Substitutions in a minibinder directed at a bacterial DUF3152 domain

The surface that the binder covers on its target, a bacterial DUF3152 domain-containing protein, is built mostly from loops. One loop presents leucine and tyrosine side chains, another carries lysine, serine and histidine, and a cluster of histidines lies nearby. The 63-residue minibinder meets this surface with three strands, its second helix and its C-terminal tail. All structures and binding effects described here are computed and await experimental confirmation.

Target sequence: MAAKAGRGGVTTITPGTGARGGTGRIIAYSVEVRQGTGLEARAVAGQIAEILSDPRGWQGSGRWTFRRVTPDLARVRFVIAAPAEVDRMCLPLRTLGYLSCRQGRYIVMNALRWQGAMPHWDGSVDSYRAYLVNHEMGHALGHGHAACPGHGAQAPVMMQQTKSLHGCRSNGWPFPQRGPVVPALAGLRLQ

Starting binder sequence: MDYSRIVFVAPSRDRRGRRVYLAVYRDERGRLKVAHVYREDLADPEKAAFVREGLRIGEEAQD

Predicted complex (target, then binder):
């Protein structure tokens, strides 16, 4: 039983290992779904795991693998919460009932964004969820924000797409064209 | 203008590539809404004030 009496959240170990197709550093993470979101915790955790293990995700670089663990062992803790709780957890950052935040090892996700993305999001809700997970994990891996490179261009995943697309097309992936598994790109690990 | 309804404003572009302000606000029932505010709309001083305050709020917000 968890020592803190939280009403929601799930921690699961992904099947097999976190090292799928690579020798990268293992990044331990946890998933918690707070009470009051109406979200099913196993489904949320399953989708996060699918996003993080996708070849288009950060694992596709070959530098990292992701393993879901209990919160006390996690380097990165995903927490999905109702908007009012997000605003409290993110203080002193102002999330306005609208945004998510990163606070230390916590990635605090707004449940309304998870459920319905944004009115101005031009892709599917699943693509927004990929953006949210990969954008916030990108910060945890040391990446800063990027800008829209031009009207009609695909947004870099590190662009702040929840606020505005700035004329870019939405994008949820660091490696949207299948990642760096193409042999000609394998030697371009200069990040 | 009722600034209590503003969530934030951010620069953006419409589908034709025209510069626009993306205004995120709450309607009278509290539901989140999005509107485009074009440069020509800023001739209205109330809309200009709305956009200026919304941009200030958006610069303070975090994701």
């Amino acid at each position: 039983m968890a020592a803190k009496a939280g009403r929601g959240g799930v921690t699961t170990i992904t099947p097999g290992t976190g090292a799928r197709g690579g020798t990268g550093r293992i990044i331990a993470y946890s998933v918690e779904v707070r009470q009051g979101t109406g979200l099913e915790a196993r489904a949320v955790a399953g989708q996060i795991a699918e996003i993080l293990s996708d070849p288009r995700g950060w694992q596709g670089s070959g530098r990292w693998t992701f393993r879901r663990v209990t919160p006390d062992l996690a380097r990165v803790r995903f927490v999905i919460a109702a908007p009012a709780e997000v605003d409290r957890m993110c203080l002193p950052l102002r999330t306005l009932g609208y945004l998510s935040c990163r606070q230390g090892r916590y990635i605090v996700m707004n449940a309304l964004r998870w459920q319905g993305a944004m009115p101005h999001w031009d892709g599917s809700v699943d693509s927004y969820r990929a953006y949210l997970v990969n954008h916030e994990m990108g910060h945890a891996l040391g990446h800063g924000h990027a800008a829209c490179p031009g009207h009609g261009a695909q947004a870099p995943v590190m662009m702040q797409q929840t606020k505005s697309l700035h004329g870019c097309r939405s994008n949820g992936w660091p490696f949207p064209q299948r990642g760096p598994v193409v042999p000609a790109l394998a030697g371009l690990r200069l990040q | 203008m009722d600034y209590s309804r503003i969530v934030f404003v951010a620069p953006s572009r419409d589908r034709r590539g025209r510069r626009v302000y993306l205004a995120v606000y709450r309607d009278e029932r509290g539901r989140l809404k999005v509107a485009h505010v074009y440069r020509e709309d800023l001739a209205d001083p109330e809309k200009a004030a709305f956009v200026r305050e919304g941009l200030r709020i958006g610069e303070e917000a975090q994701d």

Substitutions always refer to the binder. Each variant is built on and compared with the current lead, initially the starting design.

1. The first variant is F8H/P11V/I57S/G58V. In the lead, Phe8 rests against target Tyr98 and Lys163, Ile57 lies on Leu96, and the backbones of Pro11 and Gly58 hydrogen-bond to the loop spanning Lys163 to His166. The prediction marks it as probably a worse binder, and it is discarded. No reliable pose emerges, and the loss cannot be assigned to any one substitution.

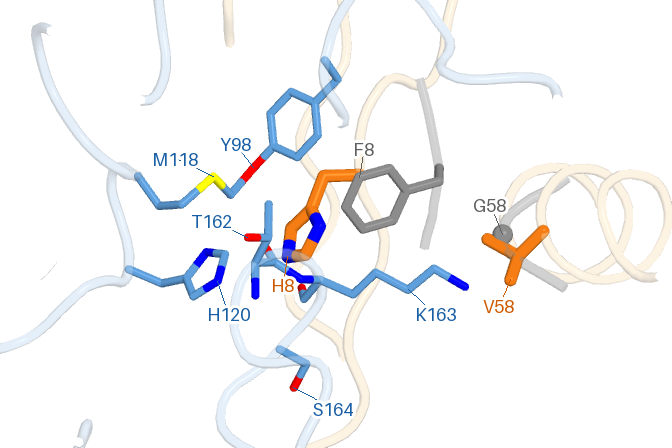
F8H and G58V laid onto the earlier pose near target Tyr98, Lys163 and Ser164, with old side chains gray, new ones orange and target residues blue. Only one of the repeated predictions is pictured each time, with dashes for its possible hydrogen bonds; the text goes by what most predictions agree on, which may be fewer bonds.

2. R13G removes a first-strand side chain that lies against target His151, His166 and Gly167. The modelled interface becomes neither appreciably stronger nor weaker, and the lead is unchanged. Gly13 only grazes His166 and Gly167, suggesting that the arginine's packing contributes little or is offset by a new contact between binder Ala10 and target Lys163.

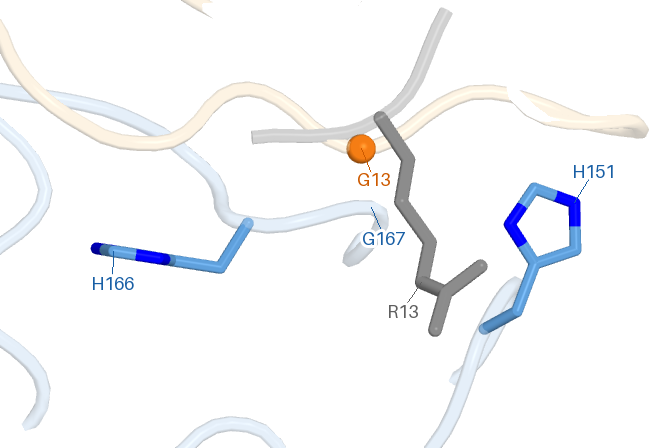
R13G beside target His151, His166 and Gly167.

3. F8D replaces the first-strand ring that contacts target Tyr98 and Lys163. Benchmarked against the current lead, the variant ranks higher for predicted binding and takes its place. Asp8 forms a salt bridge with Lys163, hydrogen-bonds to Tyr98 and packs against Leu96 and Tyr98. A carboxylate probably suits this site because it pairs with both the lysine's charge and the tyrosine's hydroxyl, which a phenyl ring cannot do in the same way.

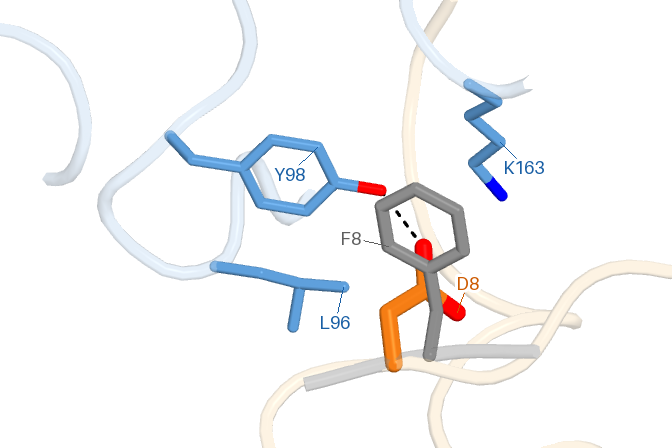
F8D with target Leu96, Tyr98 and Lys163.

4. A10S adds a hydroxyl to a first-strand residue that just brushes target Lys163. For this binder, the substitution is predicted to help binding and is carried forward. Ser10 makes the same marginal contact, while binder Asp63 regains packing on target Leu99. The local contacts do not explain the gain.

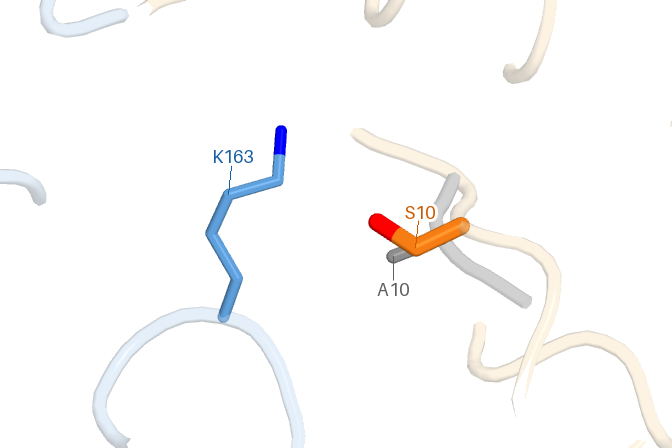
A10S next to target Lys163.

5. In the lead for V7P/D8E/R16Y/D63Y, Val7 contacts target Tyr98, Asp8 pairs with Tyr98 and Lys163, Arg16 skims His151, and the terminal Asp63 meets Leu99 and Gln160. With these substitutions, recognition of the target is expected to deteriorate sharply, and none is kept. The binder finds no dependable placement. Proline may disrupt the first strand, or the larger residues may fit poorly, but these possibilities remain unseparated.

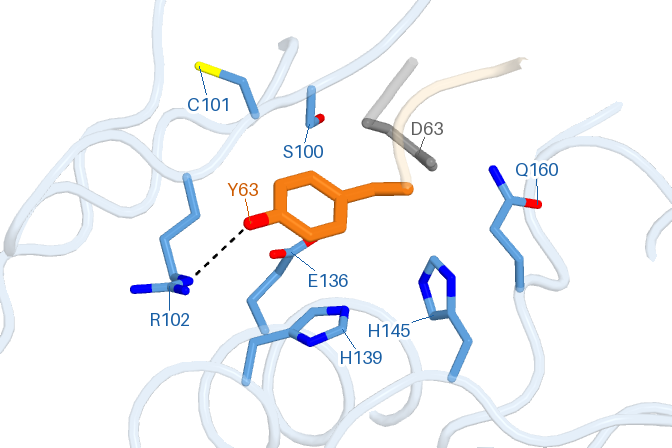
D63Y among target Glu136, His139, His145 and Gln160.

6. V7M/L32I alters two hydrophobic strand residues: Val7 lies on target Tyr98, and Leu32 on Tyr98 and Met118. The result is a tighter predicted binder and becomes the current lead. Met7 reaches Leu96, Ile32 keeps both of the leucine's partners, and the backbone of binder Asp63 gains a hydrogen bond to target His135. Better coverage of the hydrophobic patch is plausible, although neither substitution is tested alone.

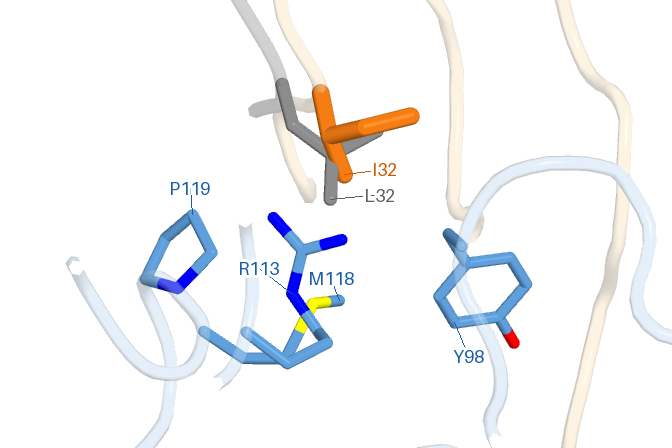
L32I with target Tyr98, Met118 and Pro119.

7. D8F restores the original ring where Asp8 bonds to target Tyr98 and Lys163. The model marks this as probably a much worse binder, so Asp8 stays. Phe8 packs against Leu96, Tyr98 and Lys163 but supplies neither the hydrogen bond nor the salt bridge. Binder Val24 and Ile32 also lose target Met118, and Met7 loses Leu96, suggesting that the ring disturbs neighbouring packing too.

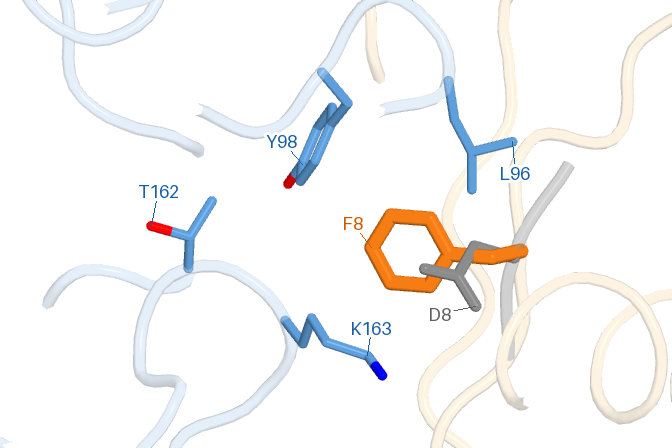
D8F with target Leu96, Tyr98 and Lys163.

8. S10A/L22M changes Ser10, which grazes target Lys163 and Ser164, and second-strand Leu22, which rests on His120 and Ser164. The computed interface becomes far weaker, and the pair is rejected. Ala10 has no persistent contact and Met22 keeps the leucine's partners, while binder Pro11 loses its backbone bond to Ser164. The result agrees with the earlier preference for Ser10, though the methionine may share responsibility.

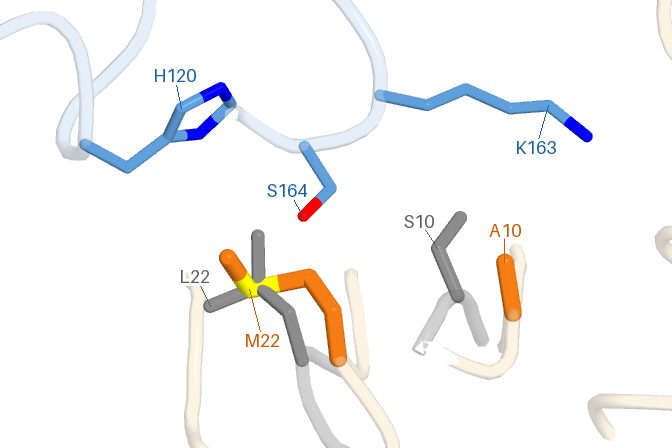
S10A and L22M near target His120, Lys163 and Ser164.

9. R13V/I57D/E60I/Q62M touches both ends of the interface. Arg13 lies by target His151 and His166, Ile57 covers Leu96, Glu60 forms a salt bridge with Arg94, and Gln62 contacts Leu93 and the Arg94 backbone. Against the current lead, the variant ranks far lower for predicted binding and is dropped. Its pose is unresolved. Placing a charge against Leu96 while removing the partner of Arg94 is a plausible cause.

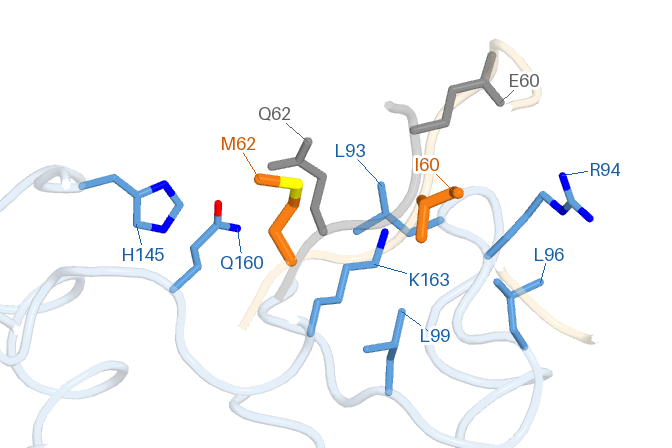
E60I and Q62M near target Leu93, Arg94 and Leu96.

10. Before P11Q/G17T/V24L/D63L, the Pro11 backbone bonds to target Ser164 and His166, Gly17 skims His151, and Val24 contacts Tyr98 and Met118. Asp63 meets Leu99 and Gln160, bonds through its backbone to His135, His139 and His145, and sits near the like-charged Glu136. The combination is predicted to hinder binding severely and is not retained. Without a trustworthy pose, no individual cause can be identified.

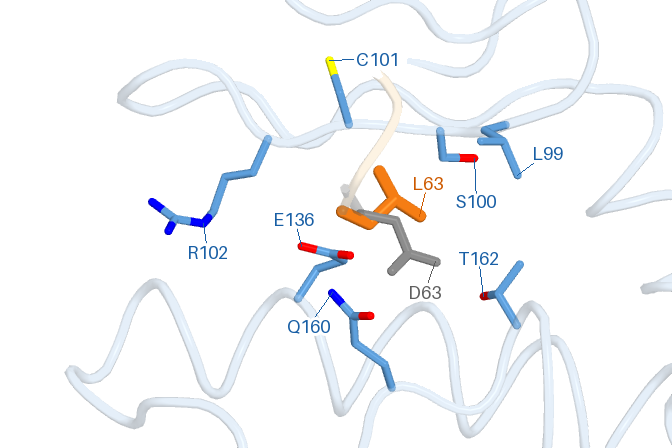
D63L near target Leu99, Glu136 and Gln160.

11. P11E/V24L again replaces Pro11, bonded to target Ser164 and His166, and Val24, seated on Tyr98 and Met118. Modelled recognition deteriorates greatly, leaving the lead in place. Glu11 retains only the backbone bond to His166. Leu24 keeps the valine's partners, but binder Met7 and Asp8 both leave target Leu96. The larger leucine may displace the sheet, although the glutamate's effect cannot be separated.

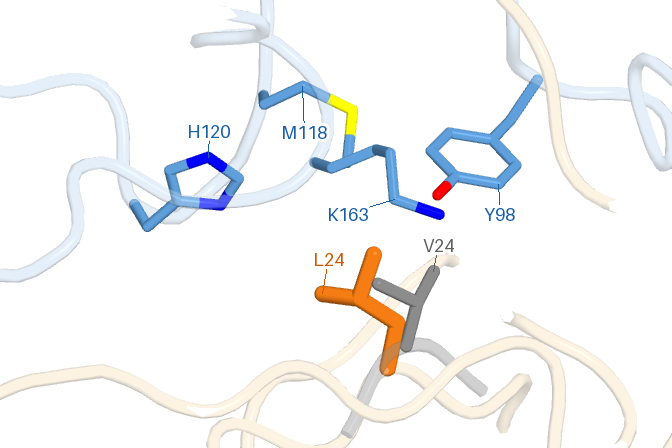
V24L with target Tyr98 and Met118.

12. E60H exchanges the second-helix glutamate that forms a salt bridge with target Arg94. The variant is a looser predicted binder than the current lead and is set aside. His60 makes only glancing contact with Arg94. A largely neutral imidazole probably cannot replace the charge pairing, even though the binder's Ile57 backbone gains a bond to that arginine.

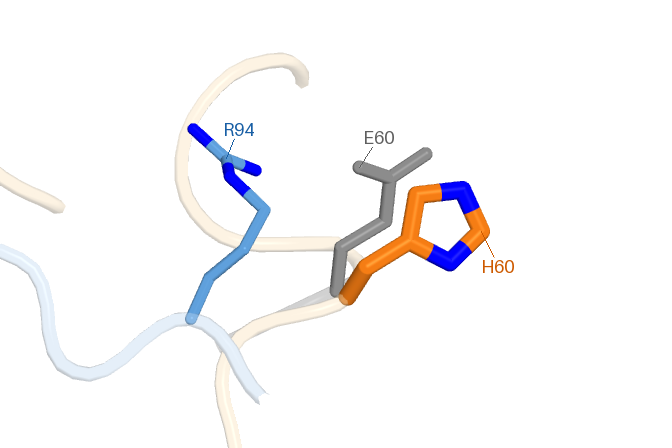
E60H facing target Arg94.

13. Q62R/D63T rewrites the tail, where Gln62 holds target Leu93 and Arg94, and Asp63 engages Leu99, Gln160 and the histidine cluster. The calculation marks it as probably a far worse binder, and it is discarded. The binder adopts a different pose, with Arg62 close to the positive Lys163 and Thr63 lacking stable contacts. Repulsion and loss of the tail's anchorage may both contribute.

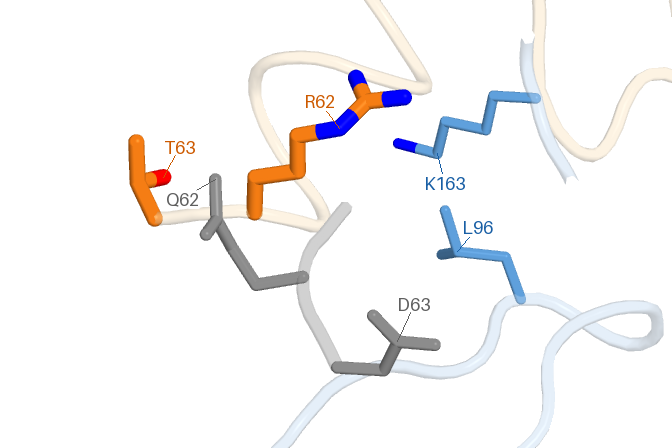
Q62R and D63T near target Leu96 and Lys163, with the old binder laid onto the new pose.

14. D63V alone replaces the terminal residue that bonds to target Gln160, His135, His139 and His145. The predicted interface becomes much weaker, so the lead stands. Val63 packs against Leu93 and Leu99 but makes none of those hydrogen bonds. In this background, hydrophobic contact apparently fails to compensate for the lost polar network.

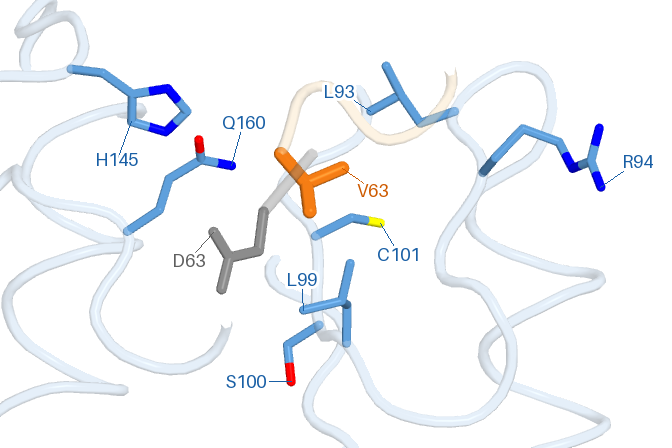
D63V with target Leu93, Leu99, His145 and Gln160.

15. P11K/L22E/D41E/D63V changes Pro11, bonded to target Ser164 and His166; Leu22, on His120 and Ser164; Asp41, which has no lasting target contact; and Asp63, at the histidine cluster. The variant ranks higher for predicted binding and becomes the current lead. Lys11 keeps the backbone bond to His166, Glu22 hydrogen-bonds to Ser164, and Glu41 stays off the interface. Val63 now packs on Leu99 while its backbone bonds to His135, His139 and Gln160, without an acidic side chain near Glu136. Valine thus seems acceptable when the terminal backbone stays engaged, though no single substitution can be credited.

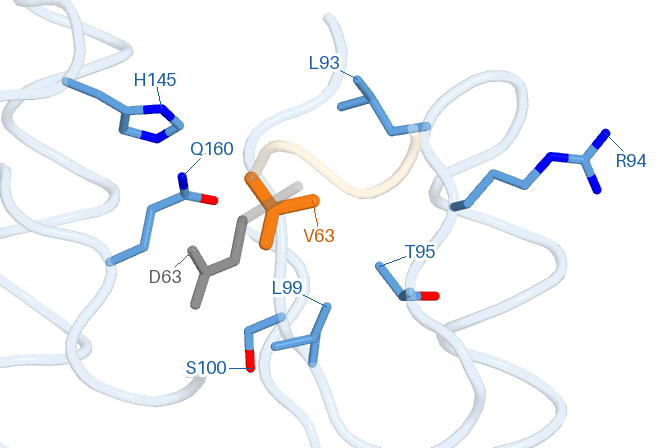
D63V with target Leu99, His145 and Gln160.

16. D8F, applied to this lead, again removes the aspartate that pairs with target Tyr98 and Lys163. It is predicted to hinder binding strongly and is rejected. Phe8 lies against Tyr98, Leu99 and Lys163 without polar bonds, and binder Val24 and Ile32 once more lose target Met118. The repetition supports a need for the carboxylate's pairing and small size.

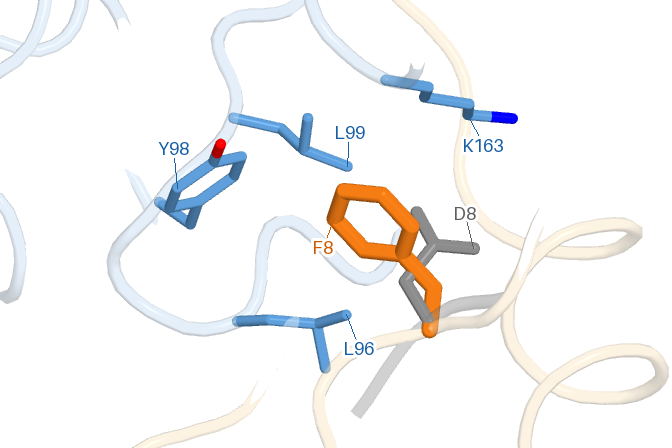
D8F with target Tyr98, Leu99 and Lys163.

17. R26A shortens a second-strand arginine that only brushes target Leu96 and Gly97. Recognition is expected to deteriorate greatly, and Arg26 is kept. Ala26 makes no persistent contact, binder Met7 loses target Leu96, and Ala61 loses Arg94 and Lys163. The arginine's own contacts do not explain so large an effect, and it may instead support the surrounding binder structure.

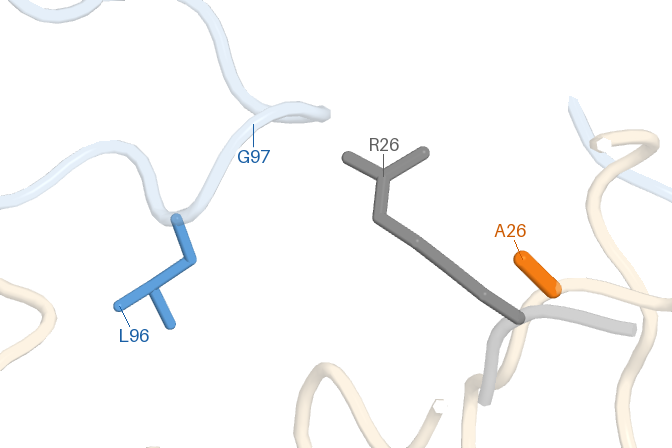
R26A near target Leu96 and Gly97.

The best design overall is variant 15, which carries V7M/F8D/A10S/P11K/L22E/L32I/D41E/D63V. Its interface is confidently modelled, and its predicted binding is far better than that of the starting design.

Final binder sequence: MDYSRIMDVSKSRDRRGRRVYEAVYRDERGRIKVAHVYREELADPEKAAFVREGLRIGEEAQV

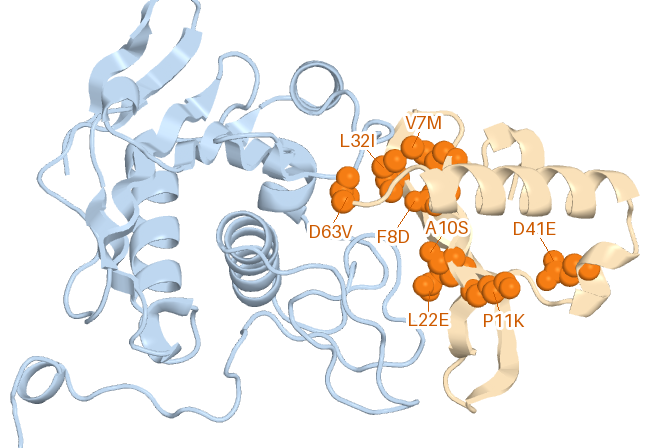
The final complex, with the target pale blue, the binder pale orange and side chains that differ from the start shown as orange spheres.

The predictions favor a binder that sets a short acidic side chain, Asp8, against target Tyr98 and Lys163 and surrounds it with hydrophobic packing. Met7, Val24, Ile32, Val34 and Ile57 together cover target Leu96, Tyr98, Met118 and Pro119. Along the target's Ser164 and His166, the best design relies on hydrogen bonds from Ser12, Glu22 and the backbone at position 11, whereas the Arg13 side chain appears dispensable. Glutamate is preferred to histidine at position 60, facing target Arg94, and Ser10 and Arg26 are favored despite their slight direct contacts. The tail fares best when its terminal backbone reaches the target histidines, with Asp63 or, in the right background, Val63.

The clearest changes to avoid are an aromatic phenylalanine at position 8, truncation of Arg26, and substitutions that release the tail. Polar residues at position 57, leucine at 24 and arginine at 62 also warrant caution, although their poor predictions come only from combined substitutions.